Side-chain changes in a minibinder against a HicB-like antitoxin

The target is a HicB-like antitoxin domain-containing protein, or possibly one domain of it: MIYPIFIFSSTEGFDGYFPDIEGCFFAGNTFADISKNAEEAFAVHIETLMDEGFPLPTPPRDPQRYIGDPRLKEEGGILGFVDIDPTRYERKAVKFNLTMSQNLLTAIDKFIASHPAYKNRSQFLAELARDKIVS

The starting binder has 89 residues: SKAELVAKLNELFLQFIRAVKRGELNRKEIVERAKELFDLALEILGRESKRAEEIKEAALEIIATSEFESALDLVKYVARTLEQIFRRN

The predicted pose of the binder on its target:
Amino acid sequence: MIYPIFIFSSTEGFDGYFPDIEGCFFAGNTFADISKNAEEAFAVHIETLMDEGFPLPTPPRDPQRYIGDPRLKEEGGILGFVDIDPTRYERKAVKFNLTMSQNLLTAIDKFIASHPAYKNRSQFLAELARDKIVS
Amino acid sequence: SKAELVAKLNELFLQFIRAVKRGELNRKEIVERAKELFDLALEILGRESKRAEEIKEAALEIIATSEFESALDLVKYVARTLEQIFRRN
């Protein structure tokens, strides 16, 4: 999965951040270090969000939107990219029991059947819970 | 070095995320941690900037006096402020 990065040069090396991941910064003494250091910063940042139960950032739908971004043009930045393996951040599922009225469960199943974005009850409930925790 | 300062900023910001989420900080401590982060960002910037100082001061006042709806909203506000401090114009 490709994440854009903004890279800026200075007299002491390079620094930058992920425009889609608020507060994820990186730096390197050489240009060759930037990709590796960005991946390391991404990993620690995302693992912290996951460990604390924060929602994970959504990747950009259209990375082309950063072509011509004022932050790059006005500050002399370079648009780069980091290829992230999303399987490194998968967490083991935990089984648990819950009780729900039969009418509500039937309504949930019917809704899932008509909405291809949802594959099963577990995915549906997890996304709703995550959305509520975020809001 | 700049790389060392940025690594320190990341570490402190992630510690801030954890502490805020876990409810380990009162408002005064939240303001103190945010100030430490913003001061480090100004050090990384490496030049005097009246704009960046004004952003820091305004953000600290908002953090000190406002009610954020969630830990996530506070964390995002601090993150966005850090990014604004790094903007050169």

The site centers on the target's strand residues F25, F26 and A27 and the adjoining loop at E22 and G23. To one side lie V44, H45, T48 and E52 on a helix, followed by F54; to the other lie F8, D15, Y17 and the charged residues R71, E74 and E75. The binder meets this surface with helix 1, helix 4 and its C-terminal tail.

All structures and binding changes here are predicted by computation rather than measured. Each candidate is compared with the parent sequence, meaning the best design up to that point.

What does R88K do in the binder's tail, where arginine rests against target E75 and hydrogen-bonds to it through its own backbone? The mutation is computed to be neutral and is not kept. Lysine makes the same contacts, probably because a backbone bond depends little on which long, positive side chain is attached.

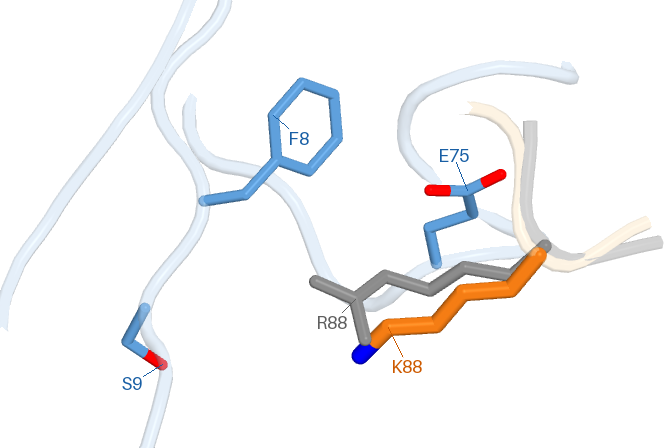
R88K near target F8, S9 and E75, with the old side chain gray, the new one orange and target residues blue. Dashes in these pictures mark polar contacts in a single prediction; only those that persist from model to model count as bonds in the text.

How about R87Y, at a neighboring arginine that only grazes target R71, E74 and E75? This candidate outperforms in silico and becomes the parent sequence. The tyrosine lies against target F8 and Y17 and hydrogen-bonds to D15 and the backbone of G16. Binder R88 lets go of E75, while binder F13 gains contact with target H45 and binder R18 forms a salt bridge with target E52. Tyrosine likely suits this spot because it offers both a ring for the aromatic neighbors and a hydroxyl for the polar ones.

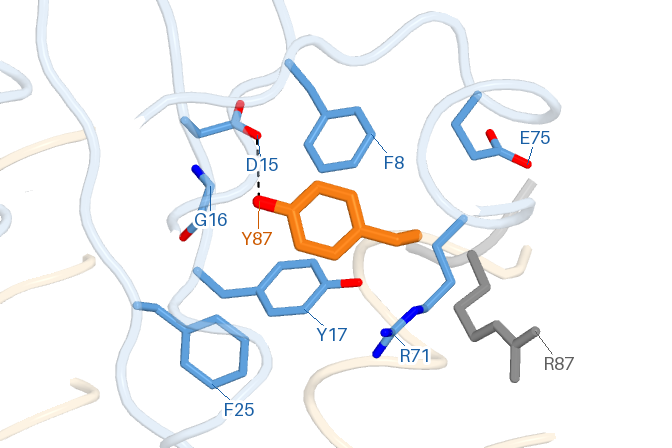
R87Y among target F8, D15, G16 and Y17.

What happens with F86V, which replaces a helix 4 ring resting on target F25? It is computed to be unfavorable, so phenylalanine stays. Valine makes no lasting contact with the target, and binder R80 stops packing against target E22. In this setting, the shorter side chain seems unable to reach F25.

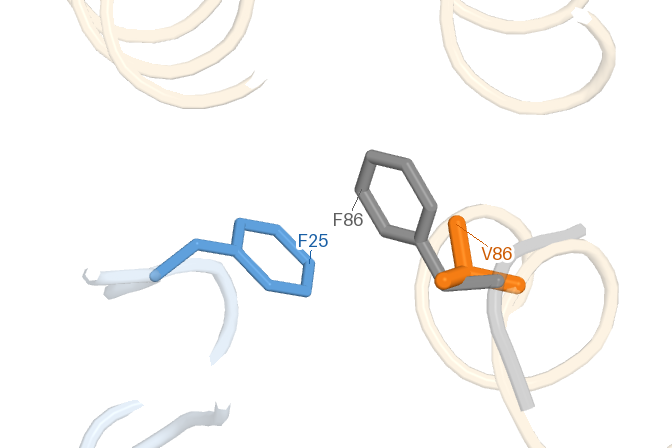
F86V beside target F25.

In helix 1, binder F13 lies against target G23 and H45, so how does F13L fare? It underperforms in silico by a wide margin and is dropped. Leucine keeps G23 but loses H45, and binder R80 and E83 each give up an interaction as well. A broad, flat ring may span the gap between the glycine and the histidine in a way that leucine cannot.

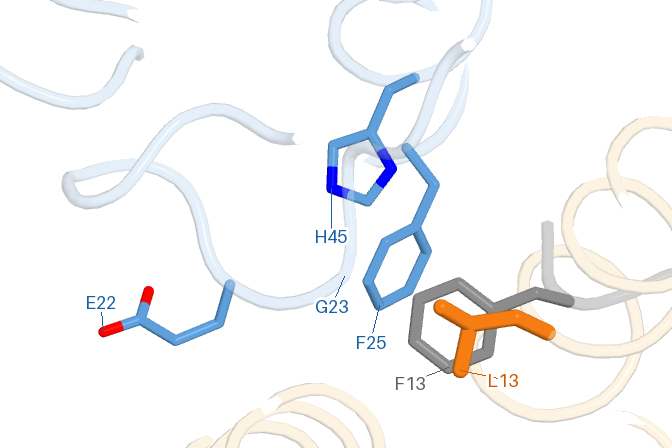
F13L with target E22, G23, F25 and H45.

What if F86I puts isoleucine in place of the ring that touches target F25? The computed result is about even, and the parent sequence stands. Isoleucine only brushes F25, while binder Y87 gains packing against target D15. Its extra carbon may explain why it is tolerated here when valine is not, though the contacts differ little.

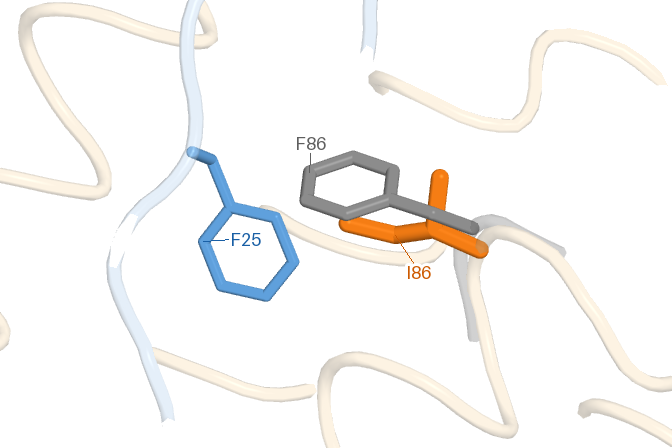
F86I beside target F25.

How does N10F fare, at a helix 1 asparagine that hydrogen-bonds to the backbone of target F25? It is computed to be strongly unfavorable and is discarded. No reliable binding pose is predicted, so there are no new contacts to describe. Plausibly, the ring both crowds the site and leaves the edge of the target's strand without its polar partner.

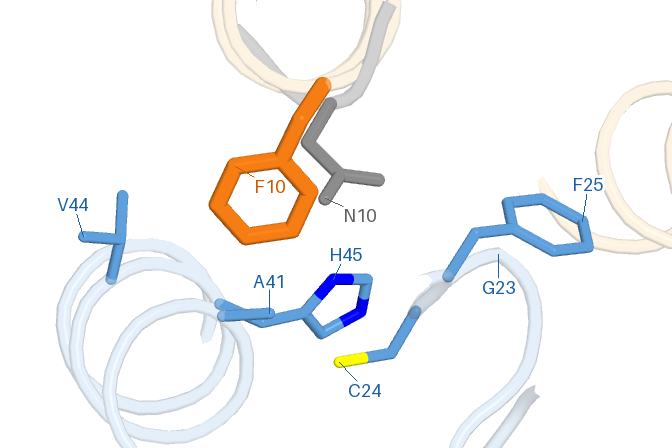
N10F laid onto the earlier design's pose, near target G23, C24, F25, A41, V44 and H45.

What comes of A79G, which removes a helix 4 methyl group lying against target E22? The candidate outperforms in silico, and the mutation is carried forward. Glycine only skims target E22, G23 and F25, but binder E83 switches its hydrogen bond from target Y17 to the G23 backbone. Binder I17 also reaches target L49, while binder R18 loses its salt bridge. Glycine usually costs a helix some stability, yet here it may let the helix settle closer to the target's loop.

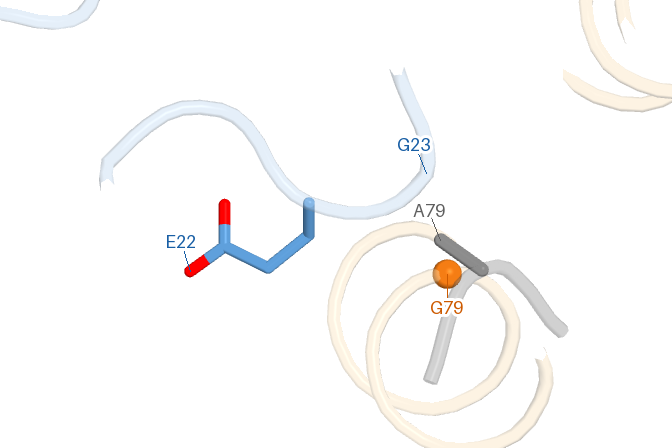
A79G opposite target E22 and G23.

Does A71P matter, where a helix 4 alanine touches target F54? It makes no clear difference in silico, and alanine is retained. Proline touches the same ring, and is probably tolerated because the position comes early in the helix, where a missing backbone NH matters least.

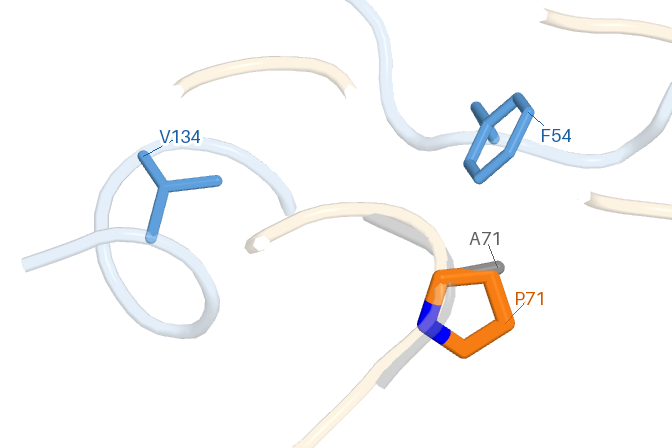
A71P with target F54 and V134.

What about N10L/R88M, when binder N10 packs against target F25 and bonds to its backbone, and binder R88 now touches target R71 and forms a salt bridge with E74? The pair underperforms in silico and is set aside. Leucine contacts target A41 instead of F25, and methionine keeps R71 without the salt bridge. The two effects cannot be separated, though a need for the backbone hydrogen bond would fit N10F too.

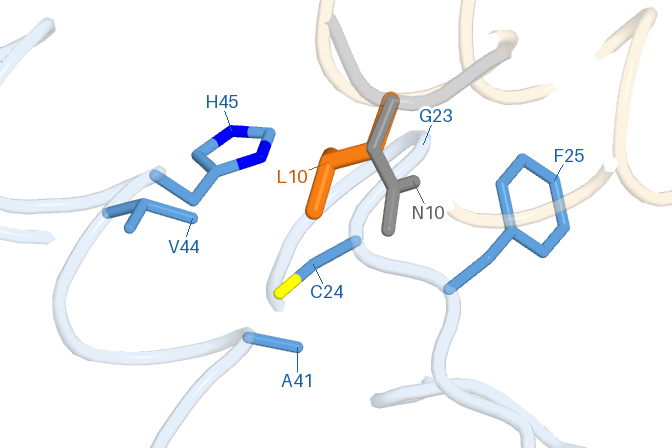
N10L near target G23, C24, F25, A41, V44 and H45.

How does R88K behave in this parent sequence, with the arginine against target R71 and paired with E74? It is again computed to be neutral and is not adopted. Lysine holds no consistent contact with the target, which suggests that the arginine's salt bridge contributes little. That also makes N10L the likelier source of the preceding loss.

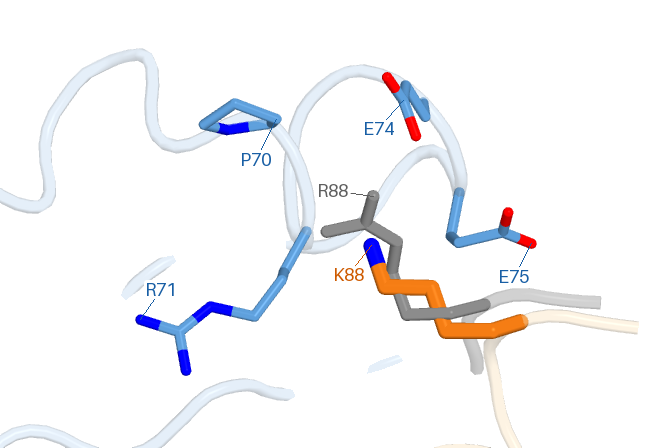
R88K near target P70, R71, E74 and E75.

What does F86V/R88P do, replacing both the ring on target F25 and the arginine beside target R71 and E74? The combination is computed to be favorable and becomes the parent sequence. This time valine reaches F25. Proline has only glancing contact with target E75, but binder Y87 now lies against E75, and binder N89 touches E74 and makes a backbone hydrogen bond to E75. Proline may stiffen the tail in a useful shape. Neither mutation can take the credit alone, since F86V was unfavorable in a different parent sequence and R88P is untested by itself.

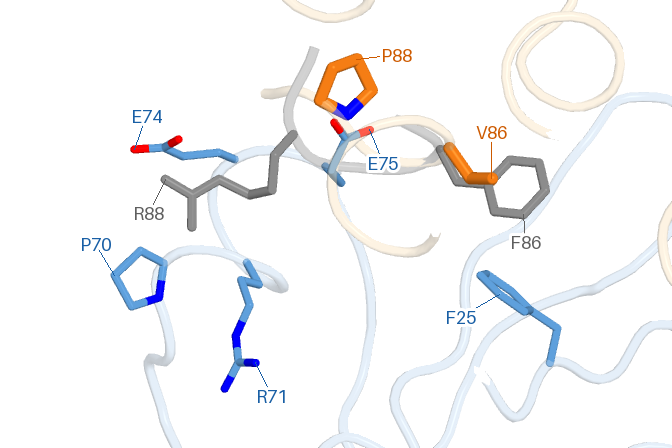
F86V/R88P with target F25, P70, R71, E74 and E75.

What follows from L72I/G79N in helix 4, where the leucine sits on target F54 and P55 and the glycine just skims target E22 and G23? This candidate underperforms heavily in silico and is not kept. Isoleucine leaves F54 and P55 and hardly reaches target I133. Asparagine contacts E22 and bonds to the G23 backbone, while binder F13 loses target H45 and binder L14 loses target V44. Added bulk at 79 may shift the binder, the altered branching at 72 may spoil hydrophobic packing, or both may contribute.

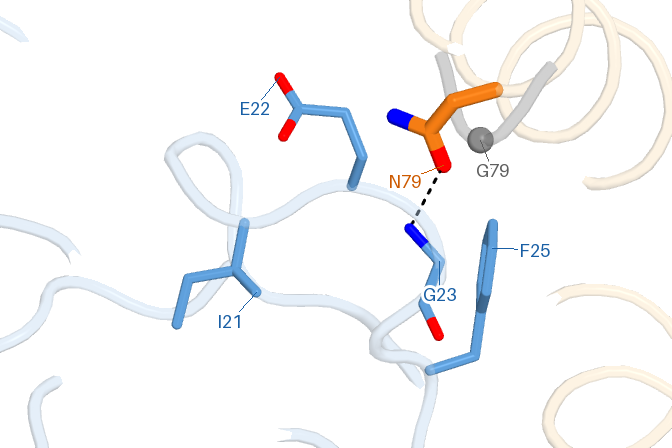
G79N with target I21, E22, G23 and F25.

How does E83D/N89F fare, given that binder E83 touches target Y17 and F25 and bonds to the G23 backbone, while binder N89 touches target E74 and bonds to E75? It comes out level in silico, leaving the parent sequence in place. Aspartate keeps Y17 and the G23 bond but loses F25. Phenylalanine lies against target F8, E74 and E75 without hydrogen bonds, and binder G79 gains a backbone bond to G23. The gains and losses may simply cancel.

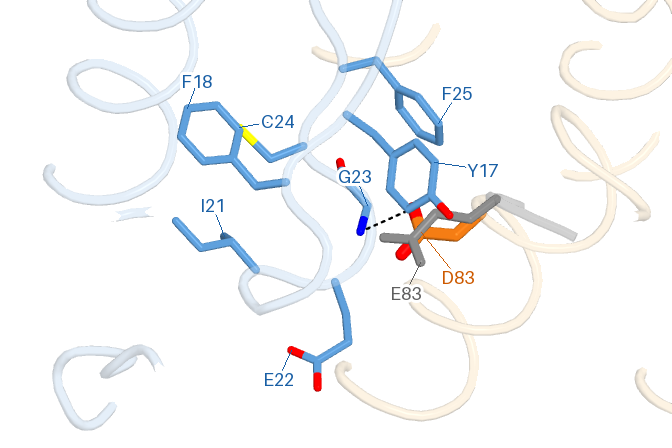
E83D near target Y17, E22, G23 and F25.

What is the effect of V6G, at a helix 1 valine spanning target F25, F26 and A27? It is computed to be neutral and is not carried forward. Glycine keeps none of that packing, so the contacts do not explain the result; evidently a residue can touch the target without adding much to predicted binding.

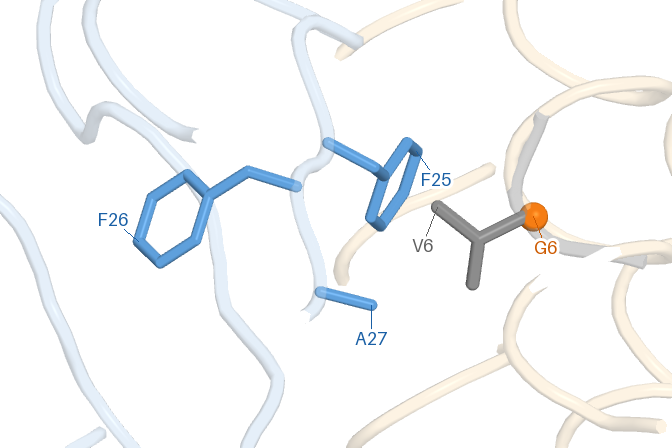
V6G opposite target F25, F26 and A27.

And L14S, at a helix 1 leucine nestled against target V44, H45 and T48? The candidate roughly matches the parent sequence in silico, and leucine stays. Serine touches only T48 and hydrogen-bonds to it. That bond, along with new contacts such as a salt bridge from binder R18 to target D51, may offset the lost hydrophobic packing.

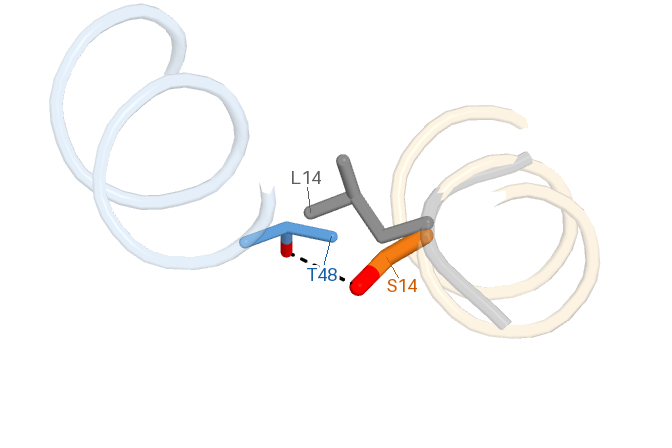
L14S beside target T48, with the old binder laid onto the new pose.

Does V86I change anything where the binder's valine meets target F25? The computed outcome is essentially unchanged, so valine remains. Isoleucine also rests on F25, while binder Y87 loses its contact with that ring. The extra carbon seems to redistribute packing without adding to it.

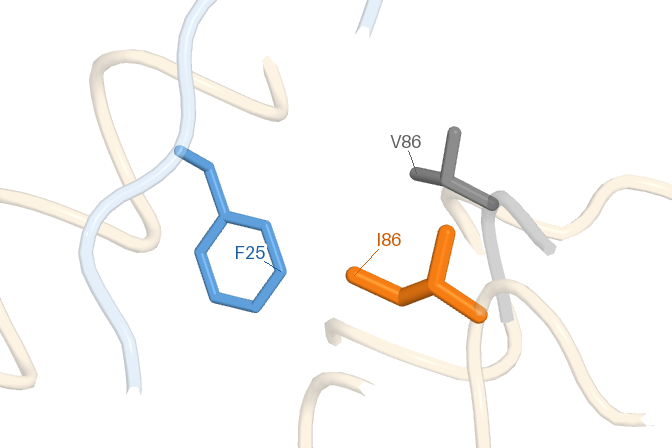
V86I beside target F25.

What about K2R at the start of helix 1, where lysine forms a salt bridge with target D15 and a backbone hydrogen bond to target E12? It is neutral in silico and is not adopted. Arginine keeps both interactions and adds packing against target S10 and E12. Either positive side chain appears to serve this acidic edge.

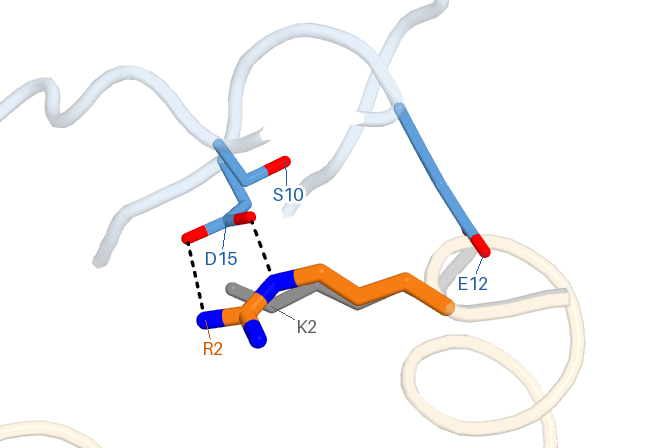
K2R with target S10, E12 and D15.

What does E83N do to the binder glutamate that lies against target Y17 and F25 and bonds to the G23 backbone? It is computed to make little difference, and glutamate is retained. Like aspartate, asparagine keeps Y17 and the G23 bond and gives up F25, while binder G79 gains a backbone bond to G23. The negative charge therefore seems dispensable.

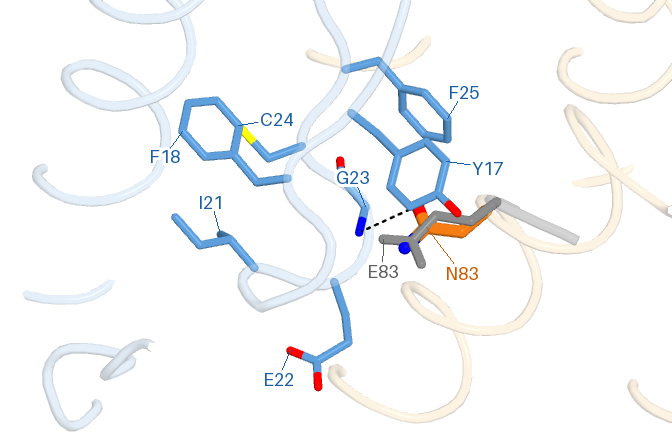
E83N near target Y17, E22, G23 and F25.

How does E83F/Y87S fare, changing that same glutamate along with the tyrosine that touches target F8, Y17, F25 and E75 and bonds to D15 and G16? The pair is computed to be unfavorable and is dropped. Phenylalanine spreads over target Y17, F18, P19, I21, E22, G23 and F25 but loses the G23 hydrogen bond. Serine bonds to Y17 and touches target R71, giving up the tyrosine's aromatic packing and its bonds to D15 and G16. Losing the tyrosine is a plausible cause, given the R87Y result, but E83F may share the cost.

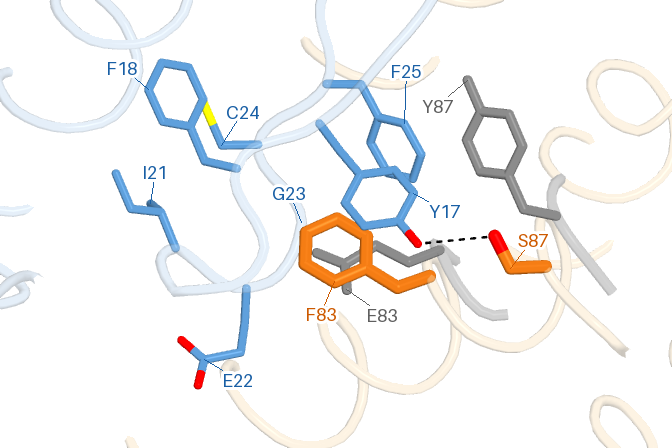
E83F/Y87S with target Y17, F18, I21, E22, G23 and F25.

The best design overall carries A79G/F86V/R87Y/R88P. It far outperforms the starting binder in silico, and its interface is predicted with confidence: SKAELVAKLNELFLQFIRAVKRGELNRKEIVERAKELFDLALEILGRESKRAEEIKEAALEIIATSEFESALDLVKYVGRTLEQIVYPN

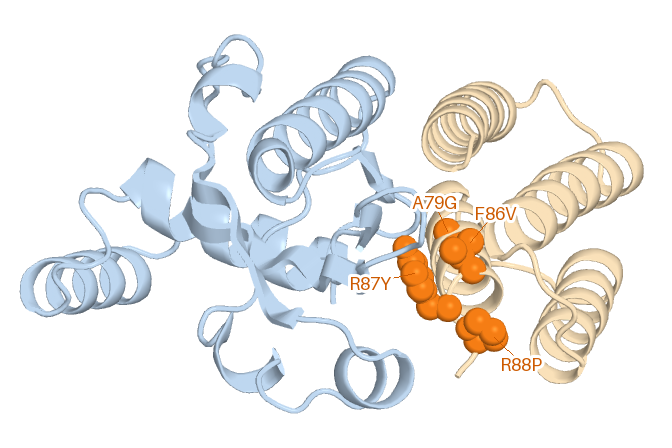
The whole final complex, with the target pale blue, the binder pale orange and the side chains that differ from the start as orange spheres.

What, then, does this target want from a binder? In helix 1, the predictions favor asparagine at 10, bonded to the backbone of target F25, and an aromatic ring at 13, reaching target G23 and H45. In the tail, they favor tyrosine at 87, which combines packing against target F8 and Y17 with hydrogen bonds to D15 and G16. In helix 4, they favor glycine at 79, facing the target's E22 and G23 loop. Valine at 86 with proline at 88 is favored as a pair. Leucine at 72, on target F54 and P55, and a polar side chain at 83 that can bond to the G23 backbone also look worth keeping, although the evidence for both rests on double mutations.

Binder positions 2, 6, 14 and 71 tolerate the substitutions tried. The predictions argue against a hydrophobic residue at 10 or leucine at 13 and, less certainly, against added bulk at 79 or a small side chain at 87. As position 86 shows, a mutation's computed effect is best judged together with the sequence around it.